# Tuning a nanobody against a DUF6508 protein

The target is a DUF6508 domain-containing protein from Nitriliruptor, possibly just one domain of it.

Target sequence: MSETIAGNTGYLGYTGGWAPVCALIEPLERDEPDAIQRLLREAHRSGLVTSFDWPTWMTGRGRELSGHPEQIAGATLEECRRLLVAHVRRDRFVTGHLRAMIDGGEVPTILRRAAELTGNA

Starting nanobody sequence: QVQLVESGGGSAQPGGSLRLSCAVSGSIFGILAMGWFRQAPGKQRELVARIEIPFGKTNYADSVKGRFTISRDNGWNTVYLQSNSLKPEDSAVYYCNVMSESEDDWDEYNYWGQGTQVTVSS

Computed backbone of the complex, before any changes:
């Protein structure tokens, strides 16, 4: 993301909000103690976890991304946010879901793409 | 106003089949799953079959695996339970359920139908 559009991203700055979350890629991959709790805390503090109809989204665009790292590598920042949110929200419904998505590489792939887009790589 | 209306219940002989339908009217935000529960007299309500919306995963009670099949229409307006090889122990009131996530927070909501009786002769 090269520029802020009219409406100023000030305190809600999306690029700055991603930095603490993207810093967790390696802790998550190493399964460090509390890494998942830290991910959830930083994503909420940064305003990334907001409600939307993620179950419906996962039947369309989300399905094209999930399980397809080459598609995630070309995703927009908003698509990265939505896919992350879908996995965070599903974890409340399906025990162990976030751990599985980290172990399978999907969450790290989302975060690496977001880091690339926000200059946090 | 959201309403869930079951149909297709009734009497069957052992080994027979029934197809239950649940029509969903109204709009429900954030549907996570649709499914069927049942309750026999003196027993607790139990899950029979469920289909998760975002990933399509199905779950069945062990007592019905291989005999019952859950499905839904493409518009998510109707969920079905095809109940084959019925046994007397399948006799119960069957309830349609939709589980959703609220728009504004993390709360989960459950919507229930009125129930439809299934009776299998002993």
């Amino acid at each position: 993301m090269s520029e802020t559009i009219a409406g100023n991203t000030g305190y809600l700055g999306y690029t700055g909000g991603w930095a603490p979350v993207c810093a967790l890629i390696e802790p998550l991959e190493r399964d460090e103690p509390d890494a998942i709790q830290r991910l959830l805390r930083e994503a909420h503090r940064s305003g990334l976890v907001t409600s939307f109809d993620w179950p419906t989204w996962m039947t369309g665009r989300g399905r094209e991304l999930s399980g397809h790292p080459e598609q995630i590598a070309g995703a927009t920042l908003e698509e990265c946010r939505r896919l992350l949110v879908a996995h965070v929200r599903r974890d409340r419904f399906v025990t162990g879901h976030l751990r599985a998505m980290i172990d399978g590489g999907e969450v790290p792939t989302i975060l690496r793409r977001a880091a690339e887009l926000t200059g946090n790589a | 106003q959201v309403q869930l209306v079951e149909s297709g219940g009734g009497s069957a002989q052992p080994g027979g089949s029934l197809r239950l339908s649940c029509a969903v009217s109204g709009s429900i935000f954030g549907i996570l799953a649709m499914g069927w529960f049942r309750q026999a007299p003196g027993k607790q309500r139990e899950l029979v079959a469920r289909i998760e919306i975002p990933f399509g995963k199905t779950n069945y009670a062990d007592s019905v695996k291989g005999r019952f099949t859950i499905s839904r229409d493409n518009g998510w307006n109707t969920v079905y339970l095809q109940s084959n090889s019925l046994k007397p122990e399948d006799s119960a009131v069957y309830y349609c359920n939709v589980m959703s996530e609220s728009e504004d927070d993390w709360d989960e909501y459950n919507y229930w139908g009125q129930g439809t009786q299934v009776t299998v002769s002993s």

The target's site combines a loop (Ser51, Phe52, Asp53) with helical residues, including Trp54, Pro55, Met58, Arg89, Arg90, Arg92 and Phe93. The nanobody meets it with its three binding loops, CDR1, CDR2 and CDR3. Numbering is sequential along each chain rather than by an antibody scheme.

Every structure and outcome here is a computed prediction, untested in the lab. Each step alters the nanobody and is compared with the working design, the best one so far.

## 1. What does Pro54 to Ala do in CDR2?

Result: The predicted effect is strongly positive, and Ala54 is kept. Like proline, it rests against the target's Trp54, Pro55 and Met58. With the partners unchanged, the gain may come from a smaller side chain or a freer backbone.

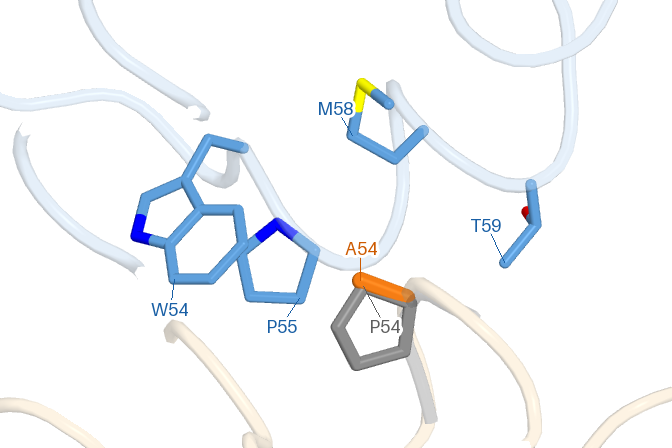
Pro54 to Ala beside Trp54, Pro55 and Met58, with the old side chain gray, the new one orange and target residues blue. Throughout, dashed lines are the polar contacts of just the one model drawn; the text goes by what most predictions agree on, which may be fewer bonds.

## 2. How does Gly30 to Asp fare in CDR1?

Result: Predicted binding is much weaker, so glycine stays. Gly30 only grazes the target's Asp53 and Pro55, and the variant has no reliable placement. A negative charge so near Asp53 is plausibly repelled.

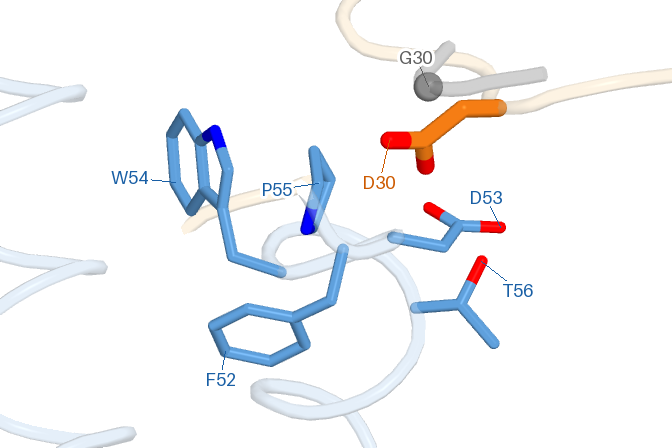
Gly30 to Asp, laid onto the earlier pose, near the target's Asp53 and Pro55.

## 3. What follows from Phe29 to Ser in CDR1?

Result: The predicted effect is strongly negative, and Phe29 remains. Its ring lies against the target's Phe52 and Asp53, whereas serine makes no lasting contact. A small polar group apparently cannot replace that broad surface.

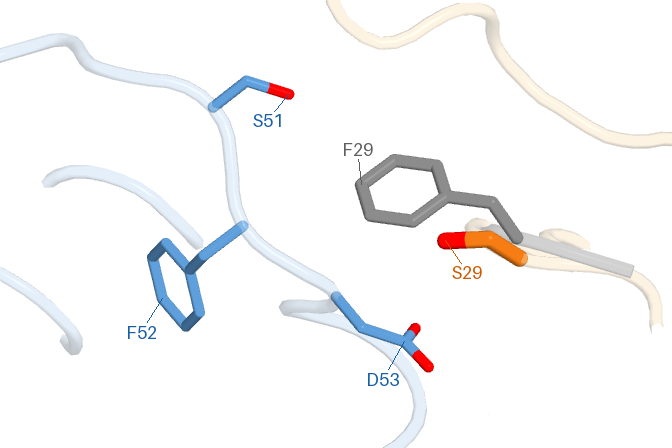
Phe29 to Ser beside the target's Ser51, Phe52 and Asp53.

## 4. What about Ala33 to Leu in CDR1?

Result: Predicted binding is stronger, and Leu33 joins the working design. Neither residue steadily touches the target here, and the nanobody's Ile53 loses its contact with the target's Pro55. The contacts do not explain the gain.

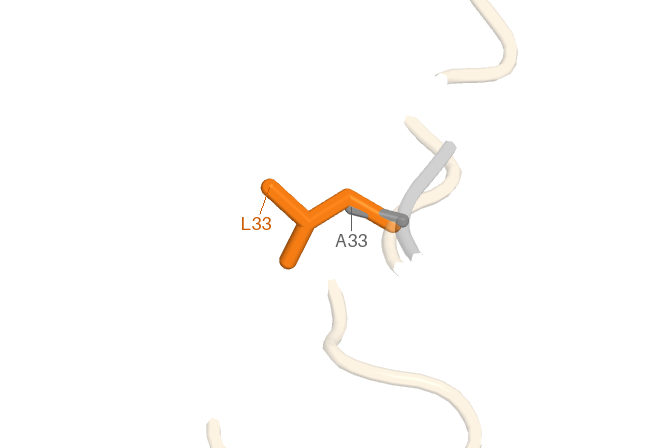
Ala33 to Leu, with no target residue close enough to draw.

## 5. How does Glu108 to Ile play out in CDR3?

Result: The predicted effect is neutral, so Glu108 stays. Glutamate just brushes the target's Phe93, and isoleucine has no consistent partner. The nanobody's Glu101 gains a salt bridge to the target's Arg92, without net benefit.

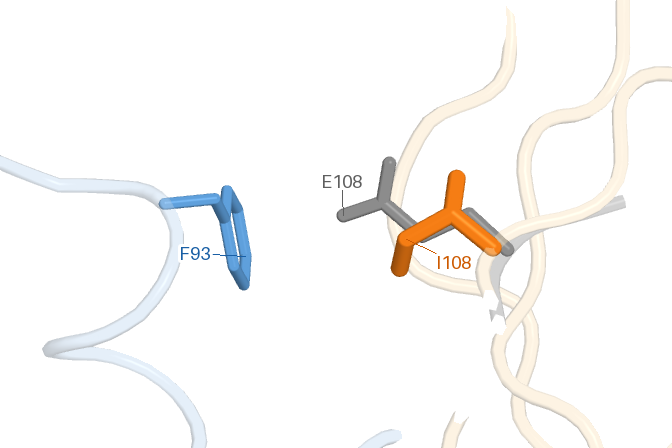
Glu108 to Ile near the target's Phe93.

## 6. What does Glu52 to Asp do in CDR2?

Result: Predicted binding is far weaker, and Glu52 is retained. Glutamate forms a salt bridge with the target's Arg90 and also nestles against Arg90 and Phe93. Aspartate, one carbon shorter, keeps only the bridge, suggesting that reach matters alongside charge.

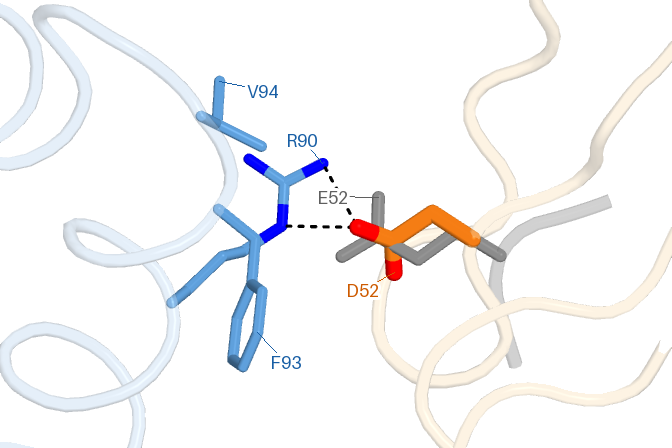
Glu52 to Asp beside the target's Arg90 and Phe93.

## 7. What happens with Phe55 to Gln in CDR2 and Glu103 to His in CDR3?

Result: The predicted effect is strongly negative, and both are dropped. Phe55 sits against the target's Met58, His87 and Arg90, while Glu103 has a backbone hydrogen bond with its Ser51. The variant has no trustworthy pose, and the substitutions' effects cannot be separated.

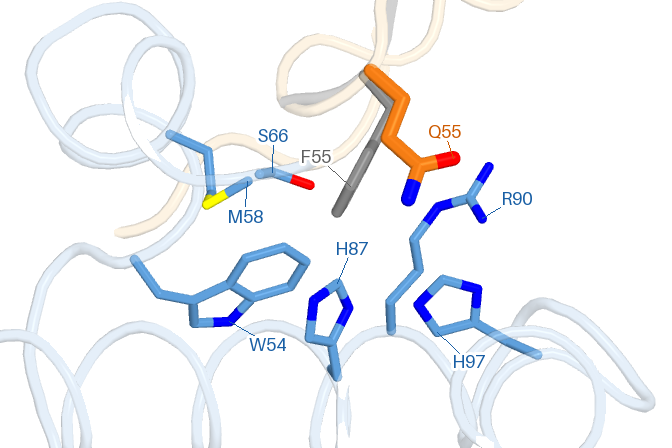
Phe55 to Gln, laid onto the earlier pose, near the target's Met58, His87 and Arg90.

## 8. How does Phe55 to Tyr compare?

Result: Predicted binding is weaker, so phenylalanine stays. Tyrosine still meets the target's Met58 and Arg90 but loses His87, and the nanobody's Glu52 stops packing against Arg90. The added hydroxyl may shift the ring and disturb its neighbour.

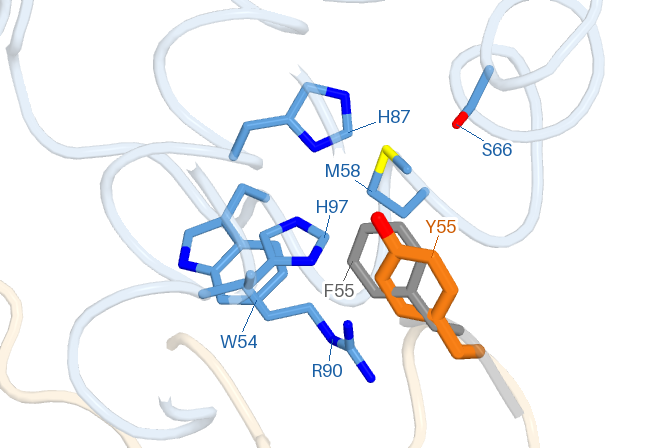
Phe55 to Tyr among the target's Met58, His87 and Arg90.

## 9. What comes of Ile31 to Asn with Leu32 to Ile in CDR1?

Result: Predicted binding is much weaker, and neither is kept. Ile31 only skims the target's Asp53 and Pro55, while Leu32 presses against its Trp54 and Phe93. The variant's position is uncertain, and either the added polarity or the altered branching could be responsible.

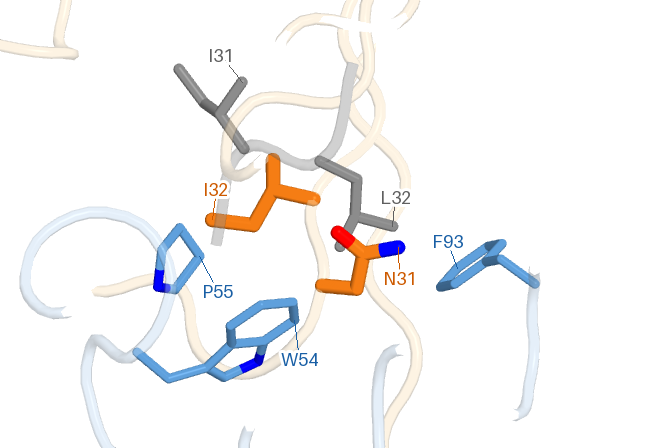
Ile31 to Asn and Leu32 to Ile near the target's Trp54, Pro55 and Phe93.

## 10. What does Trp106 to Gly do in CDR3?

Result: Predicted binding is about the same, so Trp106 stays. Tryptophan covers the target's Thr50, Ser51 and Arg89, whereas glycine makes a backbone hydrogen bond to Arg92. Despite its size, the ring seems dispensable.

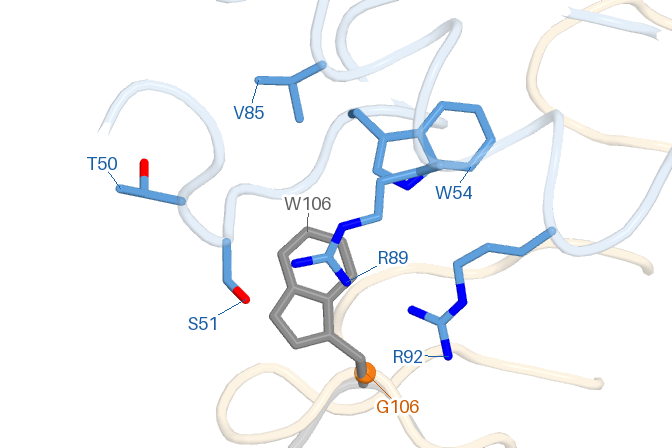
Trp106 to Gly near the target's Thr50, Ser51, Arg89 and Arg92.

## 11. How does Ser100 to Lys fare in CDR3?

Result: The predicted effect is positive, and Lys100 is carried forward. Neither residue holds a contact with the target, but the nanobody's Ile53 regains the target's Pro55, and Trp106 reaches the target's Val49. The benefit may be indirect, through loop shape.

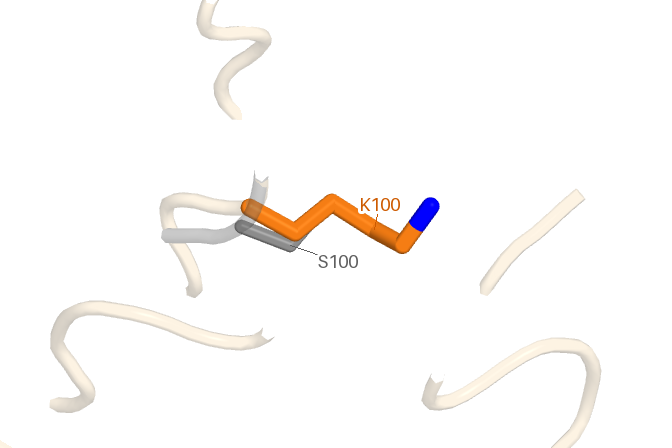
Ser100 to Lys, with no target residue near enough to show.

## 12. What about Phe55 to Leu in CDR2?

Result: The predicted effect is strongly negative, leaving Phe55 in place. Of the target's Met58, His87 and Arg90, leucine keeps only Arg90. Taken with the tyrosine result, this suggests a spot suited to a flat ring without a polar tip.

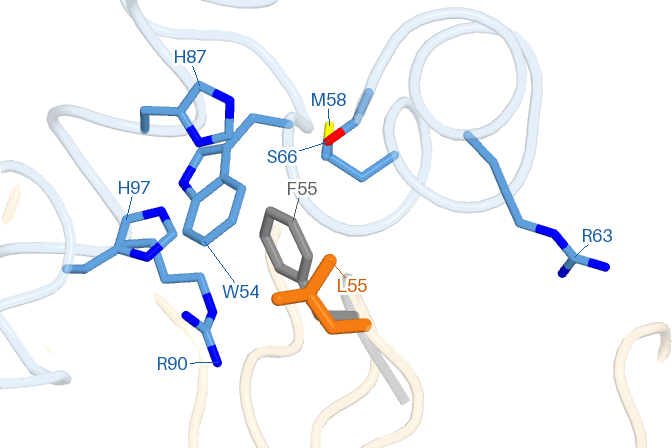
Phe55 to Leu near the target's Met58, His87 and Arg90.

## 13. What follows from Ala54 to Asn in CDR2?

Result: Predicted binding is far weaker, and Ala54 remains. Alanine tucks against the target's Trp54, Pro55 and Met58, now with a backbone hydrogen bond to Arg63. Asparagine yields no dependable pose. Since alanine also beats proline, this nonpolar patch probably has little spare room.

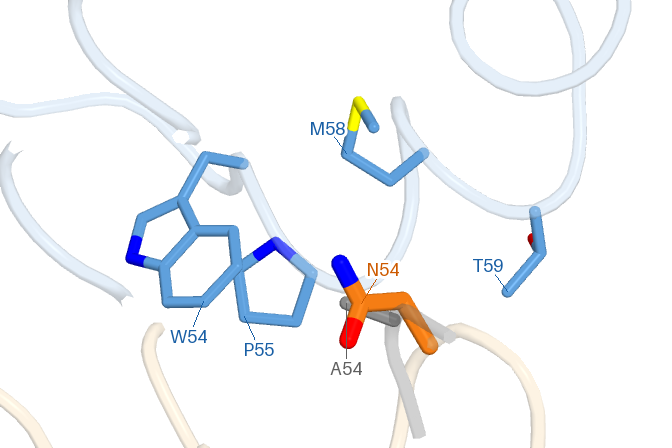
Ala54 to Asn beside the target's Trp54, Pro55 and Met58.

## 14. How do Trp106 to Gly and Glu108 to Ile act together in CDR3?

Result: Predicted binding is stronger, and both are adopted. Position 106 gives up the target's Val49, Thr50, Ser51 and Arg89 for a backbone hydrogen bond to Arg92. Position 108 trades a salt bridge with Arg92 for packing against it, while the nanobody's Glu101 gains both interactions with that arginine.

The loop seems to regroup around Arg92. Each substitution is neutral alone in steps 5 and 10, so the gain may depend on their pairing, on the since-added Lys100, or both.

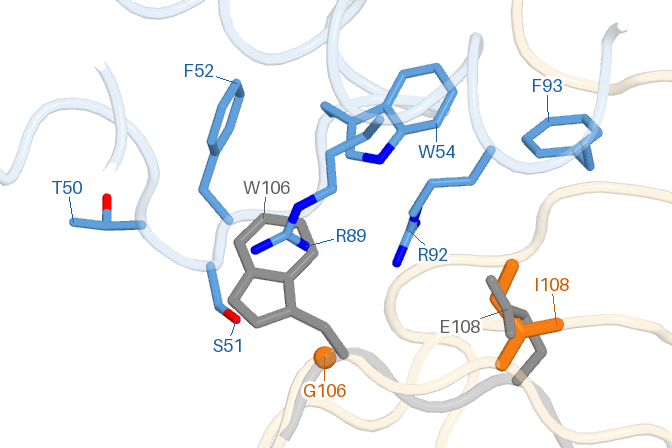
Trp106 to Gly and Glu108 to Ile near the target's Ser51, Arg89 and Arg92.

## 15. What does Glu101 to Tyr do in CDR3?

Result: The predicted effect is strongly negative, so Glu101 stays. Glutamate hydrogen-bonds to the target's Trp54, forms salt bridges with Arg89 and Arg92, and lies against Trp54 and Arg92. Tyrosine keeps only the Trp54 packing, and the nanobody's Met99 loses the target's Phe93. These arginines likely call for a negative charge.

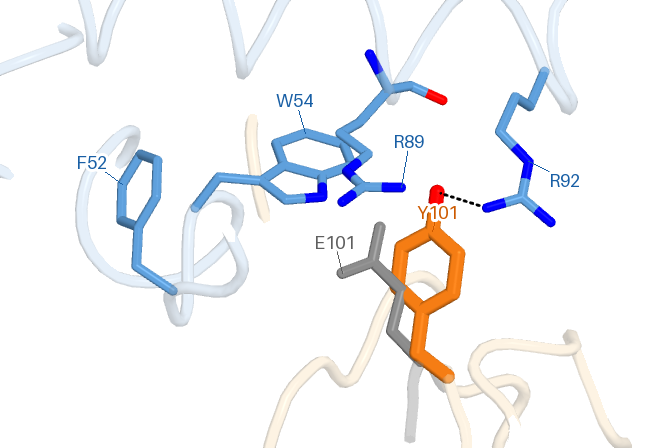
Glu101 to Tyr among the target's Trp54, Arg89 and Arg92.

## 16. How does Met34 to Leu play out in CDR1?

Result: Predicted binding is essentially unchanged, and Met34 is retained. Neither side chain has a stable target contact, so exchanging similar hydrophobic residues presumably matters little here.

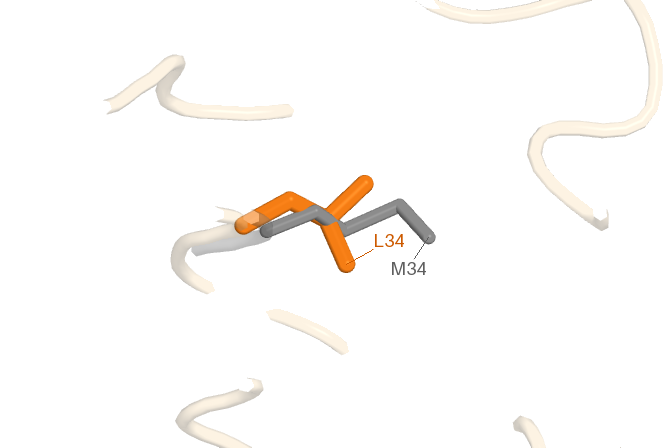
Met34 to Leu, with no target residue in drawing range.

## 17. What happens with Gly30 to Arg in CDR1 and Gly106 to Leu in CDR3?

Result: The predicted effect is negative, and both glycines stay. The backbone hydrogen bonds from position 30 to the target's Asp53 and from 106 to its Arg92 persist. Arg30 adds a hydrogen bond to the target's Ser51 and lies along Phe52, Asp53 and Pro55.

Elsewhere, the nanobody's Phe55 gains the target's His87, and Asp105 gains the target's Ser51 and Arg89. However, the nanobody's Met99 and Glu101 stop packing against the target's Phe93 and Arg92, respectively. Those losses may outweigh the gains, though neither substitution can be singled out.

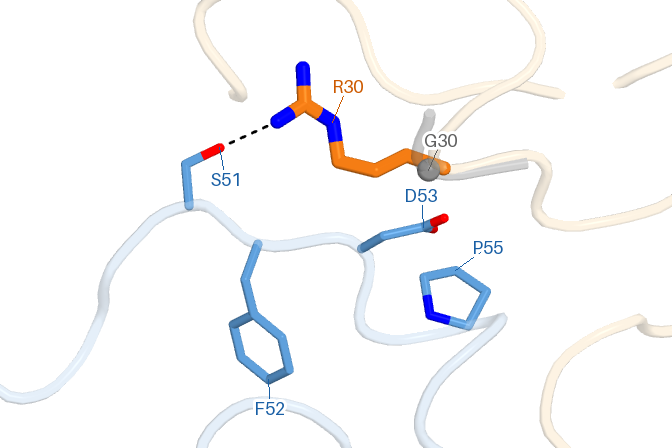
Gly30 to Arg beside the target's Ser51, Phe52, Asp53 and Pro55.

## The final design

The best design comes from step 14 and carries Ala33 to Leu, Pro54 to Ala, Ser100 to Lys, Trp106 to Gly and Glu108 to Ile. Its predicted binding is much stronger than the starting nanobody's, and its interface is modelled with confidence.

Final sequence: QVQLVESGGGSAQPGGSLRLSCAVSGSIFGILLMGWFRQAPGKQRELVARIEIAFGKTNYADSVKGRFTISRDNGWNTVYLQSNSLKPEDSAVYYCNVMKESEDDGDIYNYWGQGTQVTVSS

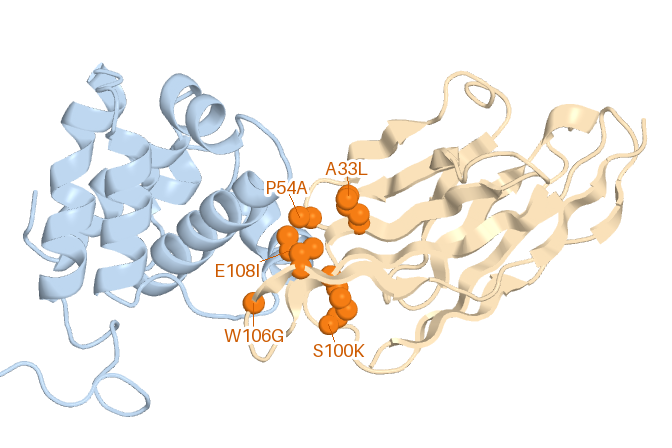
The final complex, with the target pale blue, the nanobody pale orange and side chains that differ from the start as orange spheres.

## What this target wants

The predictions favor a snug nonpolar core. The nanobody's Phe29 covers the target's Ser51 to Asp53 loop, small Ala54 fits against the target's Trp54, Pro55 and Met58, and Phe55 sets a plain aromatic ring against Met58 and Arg90. The nanobody's Leu32, Leu33 and Met99 gather around the target's Phe93.

They also favor glutamates facing the target's arginines: Glu52 for Arg90, and Glu101 for Arg89 and Arg92. With Lys100 present, the nanobody's Gly106 and Ile108 together suit the target's Arg92.

In the nanobody, the predictions argue against negative charge at position 30, a small polar residue at 29, a shorter acid at 52, more bulk at 54, and replacing Phe55 or Glu101. Extra contacts alone do not guarantee stronger predicted binding.